# A nanobody against the strand edge and helix of an HPF/RaiA family protein

The site posed a mixed chemical problem. The edge of a β-sheet offered backbone hydrogen bonds among greasy side chains, while the helix beside it carried a row of positively charged arginines. A binder had to accommodate both within a small area.

The target was an HPF/RaiA family ribosome-associated protein from Holophagaceae, possibly a single domain of it: MKILLKSLGFNAGEALHQHAVSRLGSALEHWGDRLEGAVVRIMDANGPRGGVDKVCSIQIALPHRAFVVVTAAASDYYAAVDLAIHRACRATARAIGRLAQTKGRGGSWPLAAFE

The starting binder was a 126-residue nanobody: QVQLVESGGGLVQPGGSLRLSCAASGSNFSEKAMGWYRQAPGKQRELVAHILTYDITNYADSVKGRFTISRDNAKNTVYLQMNSLKPEDTAVYYCNEPDEPDEYFVGNGDGAYGSWGQGTQVTVSS

Backbone model:
Amino acid sequence: MKILLKSLGFNAGEALHQHAVSRLGSALEHWGDRLEGAVVRIMDANGPRGGVDKVCSIQIALPHRAFVVVTAAASDYYAAVDLAIHRACRATARAIGRLAQTKGRGGSWPLAAFE
Amino acid sequence: QVQLVESGGGLVQPGGSLRLSCAASGSNFSEKAMGWYRQAPGKQRELVAHILTYDITNYADSVKGRFTISRDNAKNTVYLQMNSLKPEDTAVYYCNEPDEPDEYFVGNGDGAYGSWGQGTQVTVSS
Repeated sequence: MKILLKSLGFNAGEALHQHAVSRLGSALEHWGDRLEGAVVRIMDANGPRGGVDKVCSIQIALPHRAFVVVTAAASDYYAAVDLAIHRACRATARAIGRLAQTKGRGGSWPLAAFE
Repeated sequence: QVQLVESGGGLVQPGGSLRLSCAASGSNFSEKAMGWYRQAPGKQRELVAHILTYDITNYADSVKGRFTISRDNAKNTVYLQMNSLKPEDTAVYYCNEPDEPDEYFVGNGDGAYGSWGQGTQVTVSS
């Protein structure tokens, strides 16, 4: 599975890059070919109490142009990434279950609306 | 219980613009994920755009560069600015709040889950 990392507005060090890619890859491994790829976005954002939150967003591509996106925030980039990965695993399991429920109904979704 | 009300639809000429609004009633709207979907006659509902916490946005390819999703958390309102409208943009537009905080799912036939508004009609025609 191909995993792309994007750091928005800062330079991610190699350690953070490797941490995100390696941990997400391991966490999603058992789904194998059912996942078509992932994009990890890491950025700073204004926190509700005046500090700057570290935010991680993970988008996971699923078959039939389905996808899930999760977000997480923490005071530290590694913590934000780890929380986002945890949420991504739960969201992926839920999404795959939803796709399995619809597979036998003729399959096409409006992302392929010109069928 | 969140109640979603869309407004701002109407009839416009090709190349025109509209701004849709989705007002949420109830507490704790701010910083939730929100999305816009549309459904043309005889077609399934499709994603147009979504906005996540921290204003992370995504768009369907068919509207990228023409539509902009935004929100005003103080007003509990999400907007869809639609520019350079085309006849194929004709549809009922719905806003949606997903079931899970900090998560957005687009499925292969059902669209996102969660709470839906009643929709607002957009018609692009000469």

Numbering runs sequentially along each chain and follows no antibody scheme. All structures and outcomes were computed, and none was confirmed by experiment.

In the starting model, the binder's CDR3 paired backbone to backbone with the target's Phe67, Val69 and Thr71 and extended side chains toward the helix. CDR2 lay on the face of the sheet. A script chose the swaps, building each candidate on the best design so far.

## The periphery and the strand pairing

N108D, in CDR3, was flagged as a possible no-op for predicted affinity and was not kept. The binder's Asn108 had rested against His64 in a target loop, whereas Asp108 only grazed the target's His64, Ala66 and Gly106. The swap added a negative charge at almost constant size, but that charge found no steady partner.

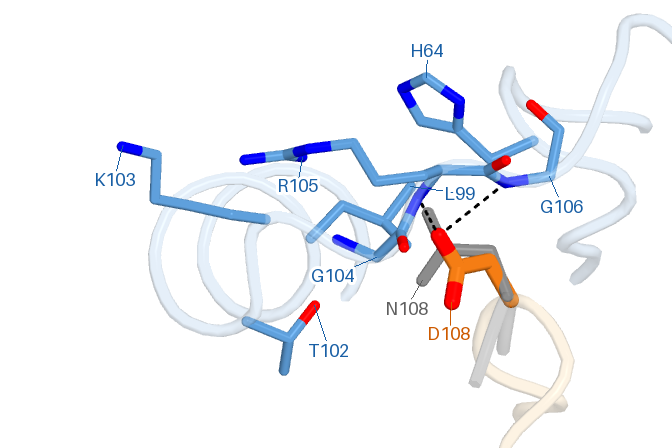
N108D beside the target's His64, Lys103 and Gly106, with the old side chain gray, the new one orange and target residues blue. Only one of the repeated predictions is pictured each time, with dashes for its possible hydrogen bonds; the discussion ignores those that don't recur across predictions.

The next candidate combined K32Y in CDR1 with N108D. It improved predicted binding and became the best design so far. The binder's Asp108 lay against the target's His64, as the asparagine had, and neither lysine nor tyrosine at binder position 32 made steady contact. Since N108D alone had been neutral, the gain pointed to Tyr32, by itself or together with Asp108, though the contacts did not explain it.

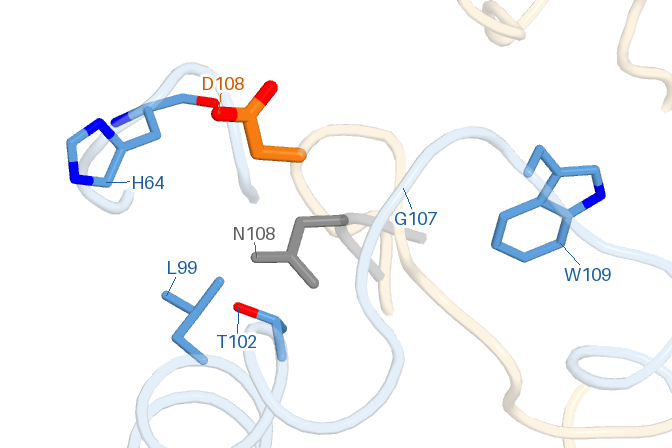
N108D with the target's His64, Leu99 and Thr102.

N58D in CDR2 plus Y104I in CDR3 amounted to a neutral change for modelled binding and was set aside. The binder's Asp58 formed a salt bridge to the target's Arg41, where the asparagine had had no steady partner. Its Ile104 kept the backbone hydrogen bond to the target's Val69, while its His50 lost contact with the target's Phe67. A new ion pair thus came with no net benefit.

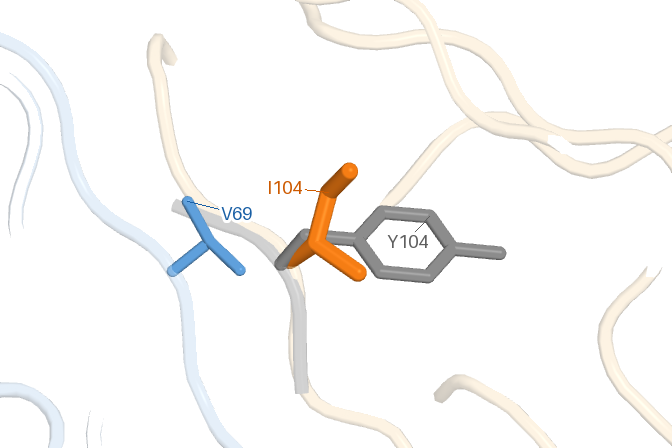
Y104I next to the target's Val69.

With D55N in CDR2, the predicted standing matched the best design so far, which stayed in place. Neither the binder's Asp55 nor its uncharged replacement touched the target steadily, so this charge appeared to matter little.

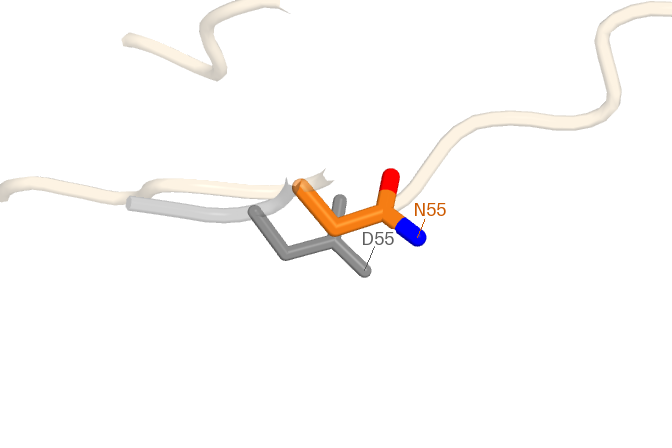
D55N, with no target residue close enough to be drawn.

## The arginine-rich helix and the adjoining sheet

E100D, in CDR3, was flagged for a possible loss of predicted affinity and was dropped. The binder's Glu100 had lain along the target's Arg94, but Asp100 made no steady contact. The binder's Asp99 also lost its salt bridge to the target's Arg98, although its Asn58 gained a hydrogen bond to the target's Arg41. Aspartate has the same charge as glutamate and one methylene less, so reach was probably what this position needed.

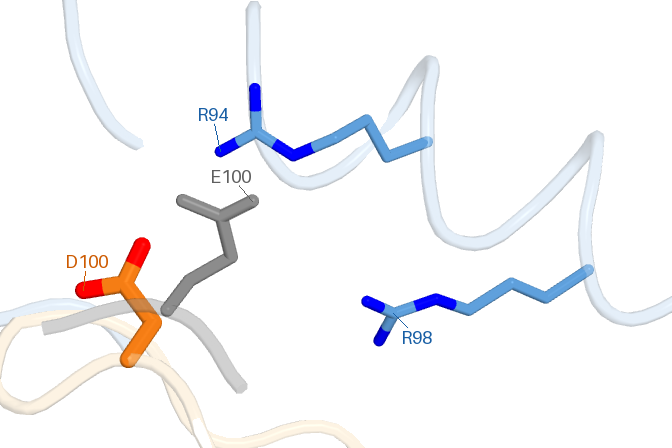
E100D with the target's Arg94 and Arg98.

Y54L in CDR2 together with D110Y in CDR3 worsened predicted binding, and neither was kept. The binder's Tyr54 had covered the target's Ala45, Val55 and Ala73, of which leucine reached only Val55. Binder position 110 merely brushed the target with either side chain, and the binder's framework residue Leu47 came off the target's Phe67. Losing a broad ring over small nonpolar residues was a plausible cause, but the swaps were not tested separately.

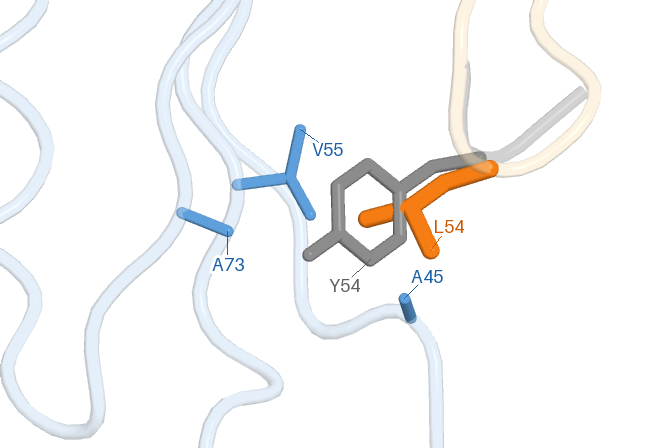
Y54L with the target's Ala45, Val55 and Ala73.

Y104I, this time alone, was a neutral swap for expected binding and was not adopted. The binder's Ile104 held the target's Val69 through the same backbone hydrogen bond as the tyrosine. A main-chain bond does not require an aromatic ring, and isoleucine is comfortable in a strand, which probably explained the tolerance.

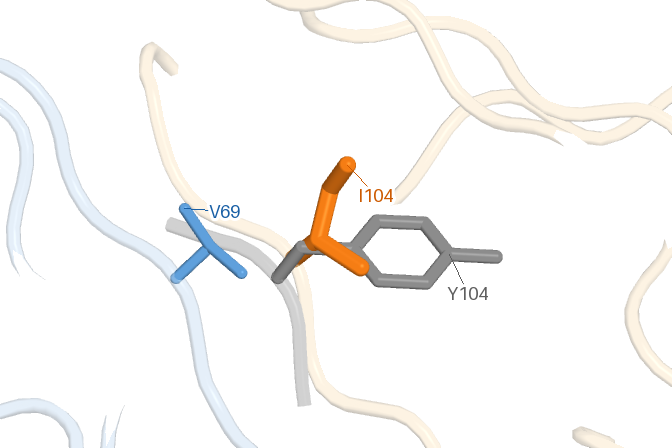
Y104I and the target's Val69.

For E103F in CDR3, the computed standing was level with the best design so far, and the glutamate stayed. The binder's Glu103 had contacted the target's Val70 and Ala91 and formed a salt bridge with Arg94. Phenylalanine gave up that bridge and settled against the target's Val68, Ala91 and Arg94.

The binder's Glu100 switched from lying along the target's Arg94 to salt bridges with Arg94 and Arg98, while its Leu52 and Thr53 lost their hold on the target's Thr71. Gains and losses may have cancelled in this partly greasy, partly charged spot between strand and helix.

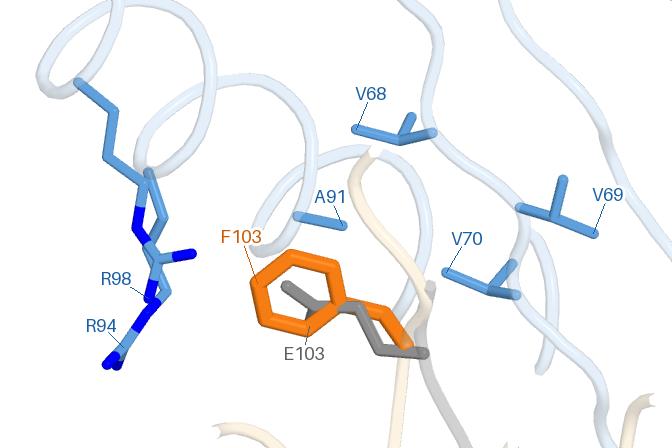
E103F among the target's Val68, Val70, Ala91 and Arg94.

D102E, in CDR3, was flagged for a possible gain in predicted affinity and was carried forward. Both acids at binder position 102 made a backbone hydrogen bond to the target's Thr71 and a salt bridge to its Arg87. The only contact change was that the binder's Leu47 left the target's Phe67, which did not account for the gain. The longer glutamate may have reached the arginine more easily while the backbone stayed paired.

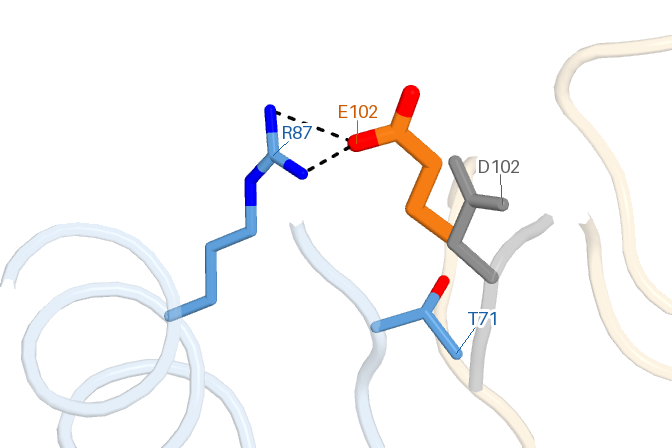
D102E with the target's Thr71 and Arg87.

## The flanks of CDR3

G111D tended to leave predicted binding alone and was not retained. The binder's Gly111 had made no steady contact, and aspartate just skimmed Thr102 in a target loop. The binder's Leu47 returned to the target's Phe67. There seemed to be room for a side chain here, but little for it to do.

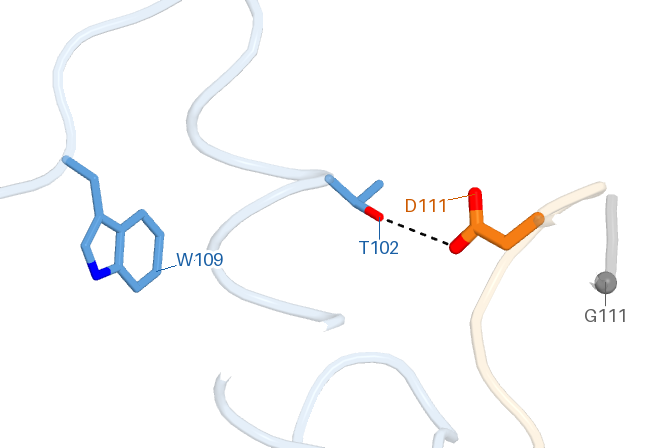
G111D near the target's Thr102 and Trp109.

P98G, near the start of CDR3, was a large upgrade to predicted binding and became part of the best design so far. Neither proline nor glycine at this binder position touched the target steadily. Elsewhere, the binder's Leu47 regained the target's Phe67, and its Tyr54 added contact with the target's Thr71.

Proline restricts the backbone and lacks an amide hydrogen, whereas glycine permits many conformations. The effect was therefore probably indirect, with a freer loop letting the binder seat better. The Leu47 contact was unlikely to be the whole explanation, since it had also returned in the neutral G111D candidate.

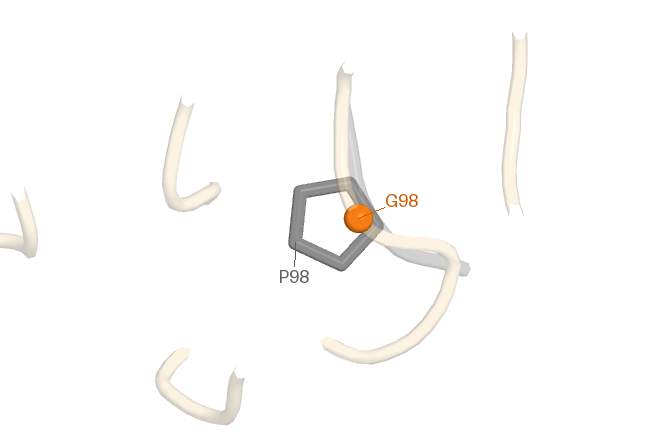
P98G, with no target residue near enough to be shown.

With G107K, the candidate's predicted standing equalled that of the best design so far, so the glycine remained. The binder's Gly107 had only grazed the target's Ala66, while lysine laid its long chain against the target's Ala66 and Leu99. The binder shifted on the target, and its Phe105 also reached Ala66. The added contact brought no net gain.

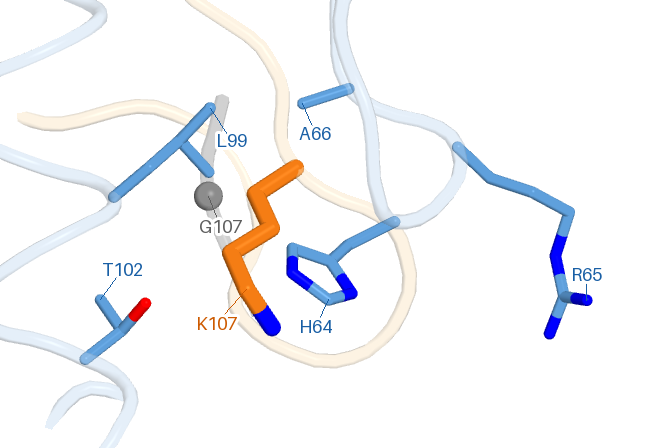
G107K with the target's Ala66, Leu99 and Thr102.

Y113A was flagged as a possible no-op for computed affinity and was not taken up. Alanine at this binder position still touched the target's Arg98, as the tyrosine had. The binding position moved, and the binder's Glu103 gained a salt bridge to that same arginine. The ring appeared dispensable, perhaps because the rearrangement compensated for it.

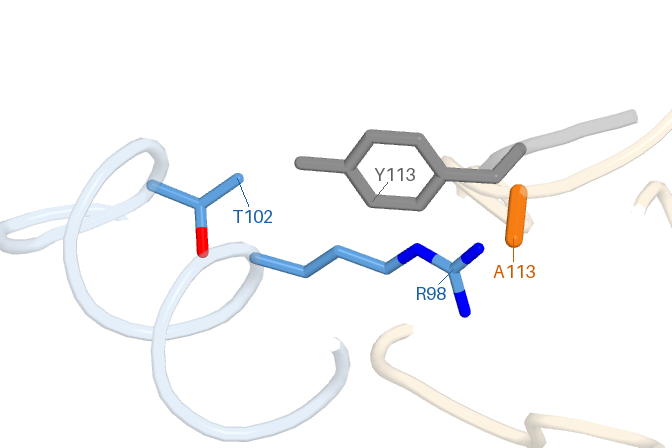
Y113A beside the target's Arg98 and Thr102.

## The sheet face and the neighbouring loops

I56F in CDR2 with V106L in CDR3 greatly worsened predicted binding, and the pair was dropped. The binder's Ile56 had rested on the target's Met43, whereas phenylalanine spread over its Arg41, Met43, Val55, Cys56, Ser57 and Thr71. The binder's Leu106 kept both the backbone bond and the side-chain contact with the target's Phe67 and also reached its Trp109. A salt bridge appeared between the binder's Lys64 and the target's Glu115.

Contacts grew, so they gave no direct account of the loss. The bulkier side chains may have fitted poorly, or leucine may have supported the strand less well than β-branched valine. Neither swap was isolated.

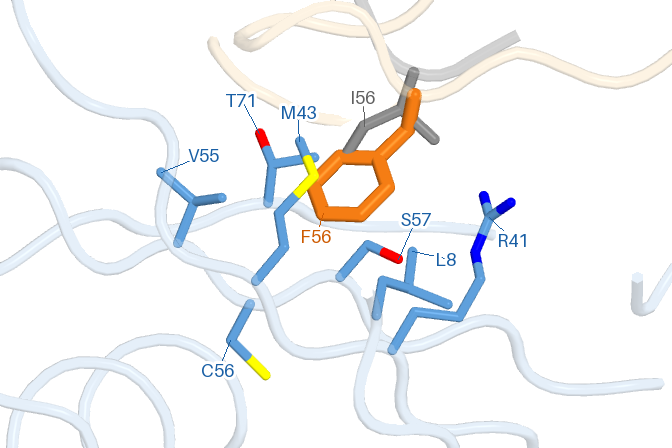
I56F among the target's Arg41, Met43, Val55, Ser57 and Thr71.

D108K, a charge reversal in CDR3, was neutral for expected binding and was left behind. The binder's Asp108 had lightly touched the target's His64, Lys103 and Gly106, and lysine lay against His64. The binder changed position, bringing its Arg45 against the target's Trp109. With amide, acid and base all faring alike in single swaps, this position seemed to have little charge preference.

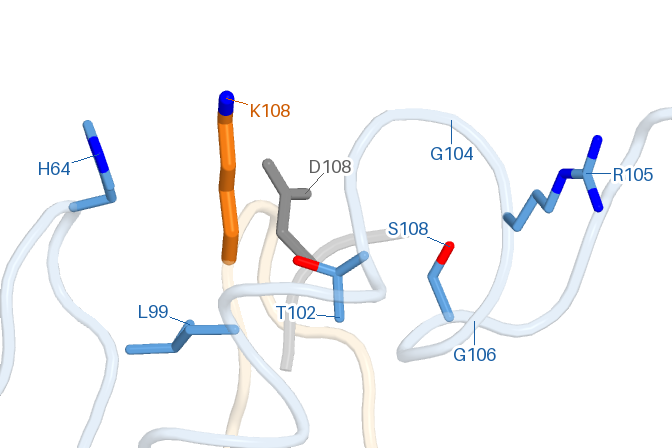
D108K with the target's His64, Arg105 and Gly106.

For V106T plus Y113H, both in CDR3, the predicted standing fell far below the best design so far, and neither was kept. The binder's Thr106 preserved valine's backbone bond and contact with the target's Phe67. Its His113 stayed against the target's Arg98 and added a hydrogen bond to it. The binder shifted, and its Tyr54 lost the target's Thr71.

Threonine has valine's shape but may have placed a hydroxyl against a greasy ring. The tolerance of alanine at binder position 113 made that explanation attractive, although histidine could have carried a cost of its own.

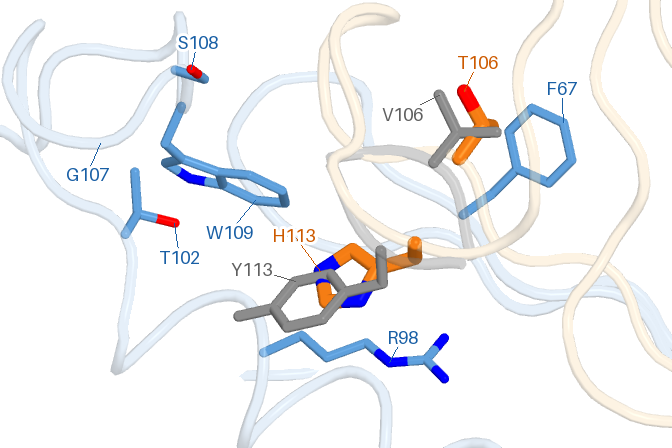
V106T and Y113H with the target's Phe67, Arg98 and Trp109.

I56P in CDR2 with Y104T in CDR3 was flagged for a large loss of predicted affinity and was discarded. The binder's Pro56 touched the target's Arg41 in place of Met43. Its Thr104 kept the backbone bond to the target's Val69 and also leaned against that residue. In a shifted arrangement, the binder's Leu52 and Tyr54 both lost the target's Thr71.

New polar links joined the binder's Asp55, Asp99 and Glu100 to the target's Ser57, Arg94 and Arg90, respectively, but evidently did not compensate. Proline may have distorted CDR2, though the threonine was never tested alone and could have contributed.

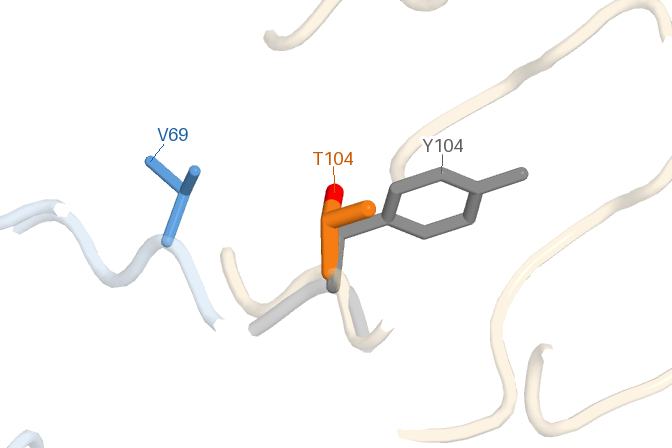
Y104T next to the target's Val69.

T53S in CDR2 with G107N in CDR3 tended to leave modelled binding unchanged and was not adopted. The binder's Thr53 had hydrogen-bonded to the target's Thr71, which serine only brushed. Its Asn107 grazed the target's Ala66, as glycine had, along with Leu99 and Thr102. The binder moved, losing the contact of its Tyr54 with the target's Thr71 and the salt bridge of its Glu102 with the target's Arg87. The contacts did not explain why these losses cost so little.

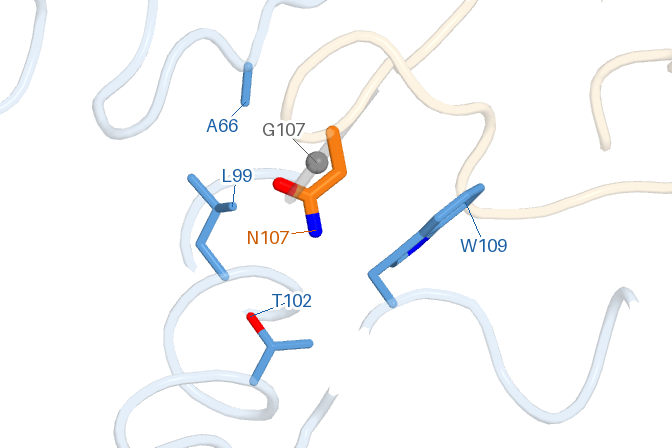
G107N with the target's Ala66, Leu99 and Thr102.

## The assembled interface

The best design overall carried K32Y, P98G, D102E and N108D. Its predicted binding was far better than that of the starting nanobody, and its interface was modelled with confidence.

Its sequence was: QVQLVESGGGLVQPGGSLRLSCAASGSNFSEYAMGWYRQAPGKQRELVAHILTYDITNYADSVKGRFTISRDNAKNTVYLQMNSLKPEDTAVYYCNEGDEPEEYFVGDGDGAYGSWGQGTQVTVSS

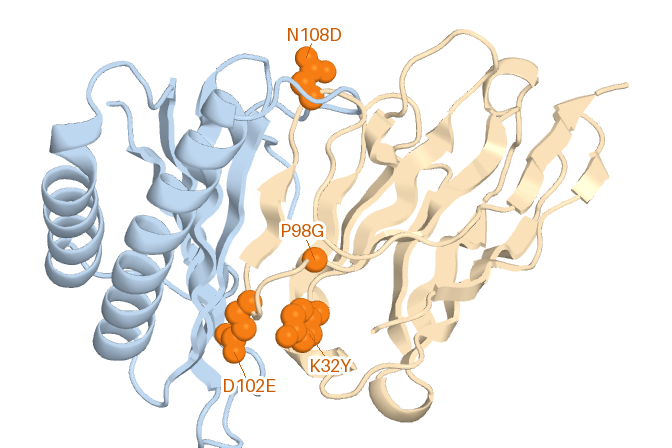
The final complex, with the target pale blue, the binder pale orange and side chains that differ from the start shown as orange spheres.

## What this target wants from a binder

The predictions favored a CDR3 that paired with the target's strand, with binder positions 102, 104 and 106 bonding to the backbone of Thr71, Val69 and Phe67. Binder position 104 accepted tyrosine or isoleucine, and valine remained the safest choice at 106. The binder's Phe105, never varied, sat against the target's Val68, Ala95, Arg98 and Leu99.

Toward the helix, the models favored acids with reach. Glutamate did better than aspartate at binder positions 100 and 102, facing the target's Arg94 and Arg87. The binder's Asp99 and Glu103 added salt bridges, though phenylalanine served equally well at 103. Away from the contact surface, glycine was strongly preferred to proline at binder position 98, and tyrosine was favored at 32 in the presence of Asp108.

On the sheet, the best model placed the binder's Leu47 and His50 on the target's Phe67, Leu52 on Val69 and Thr71, Tyr54 over Val55, Thr71 and Ala73, and Ile56 on Met43. The predictions argued against shortening the binder's Glu100 and, less firmly because those swaps came in pairs, against replacing its Tyr54, Ile56 or Val106. The single swaps tried at binder positions 55, 107, 108, 111 and 113 changed little, and extra contacts alone were no guide to better predicted binding.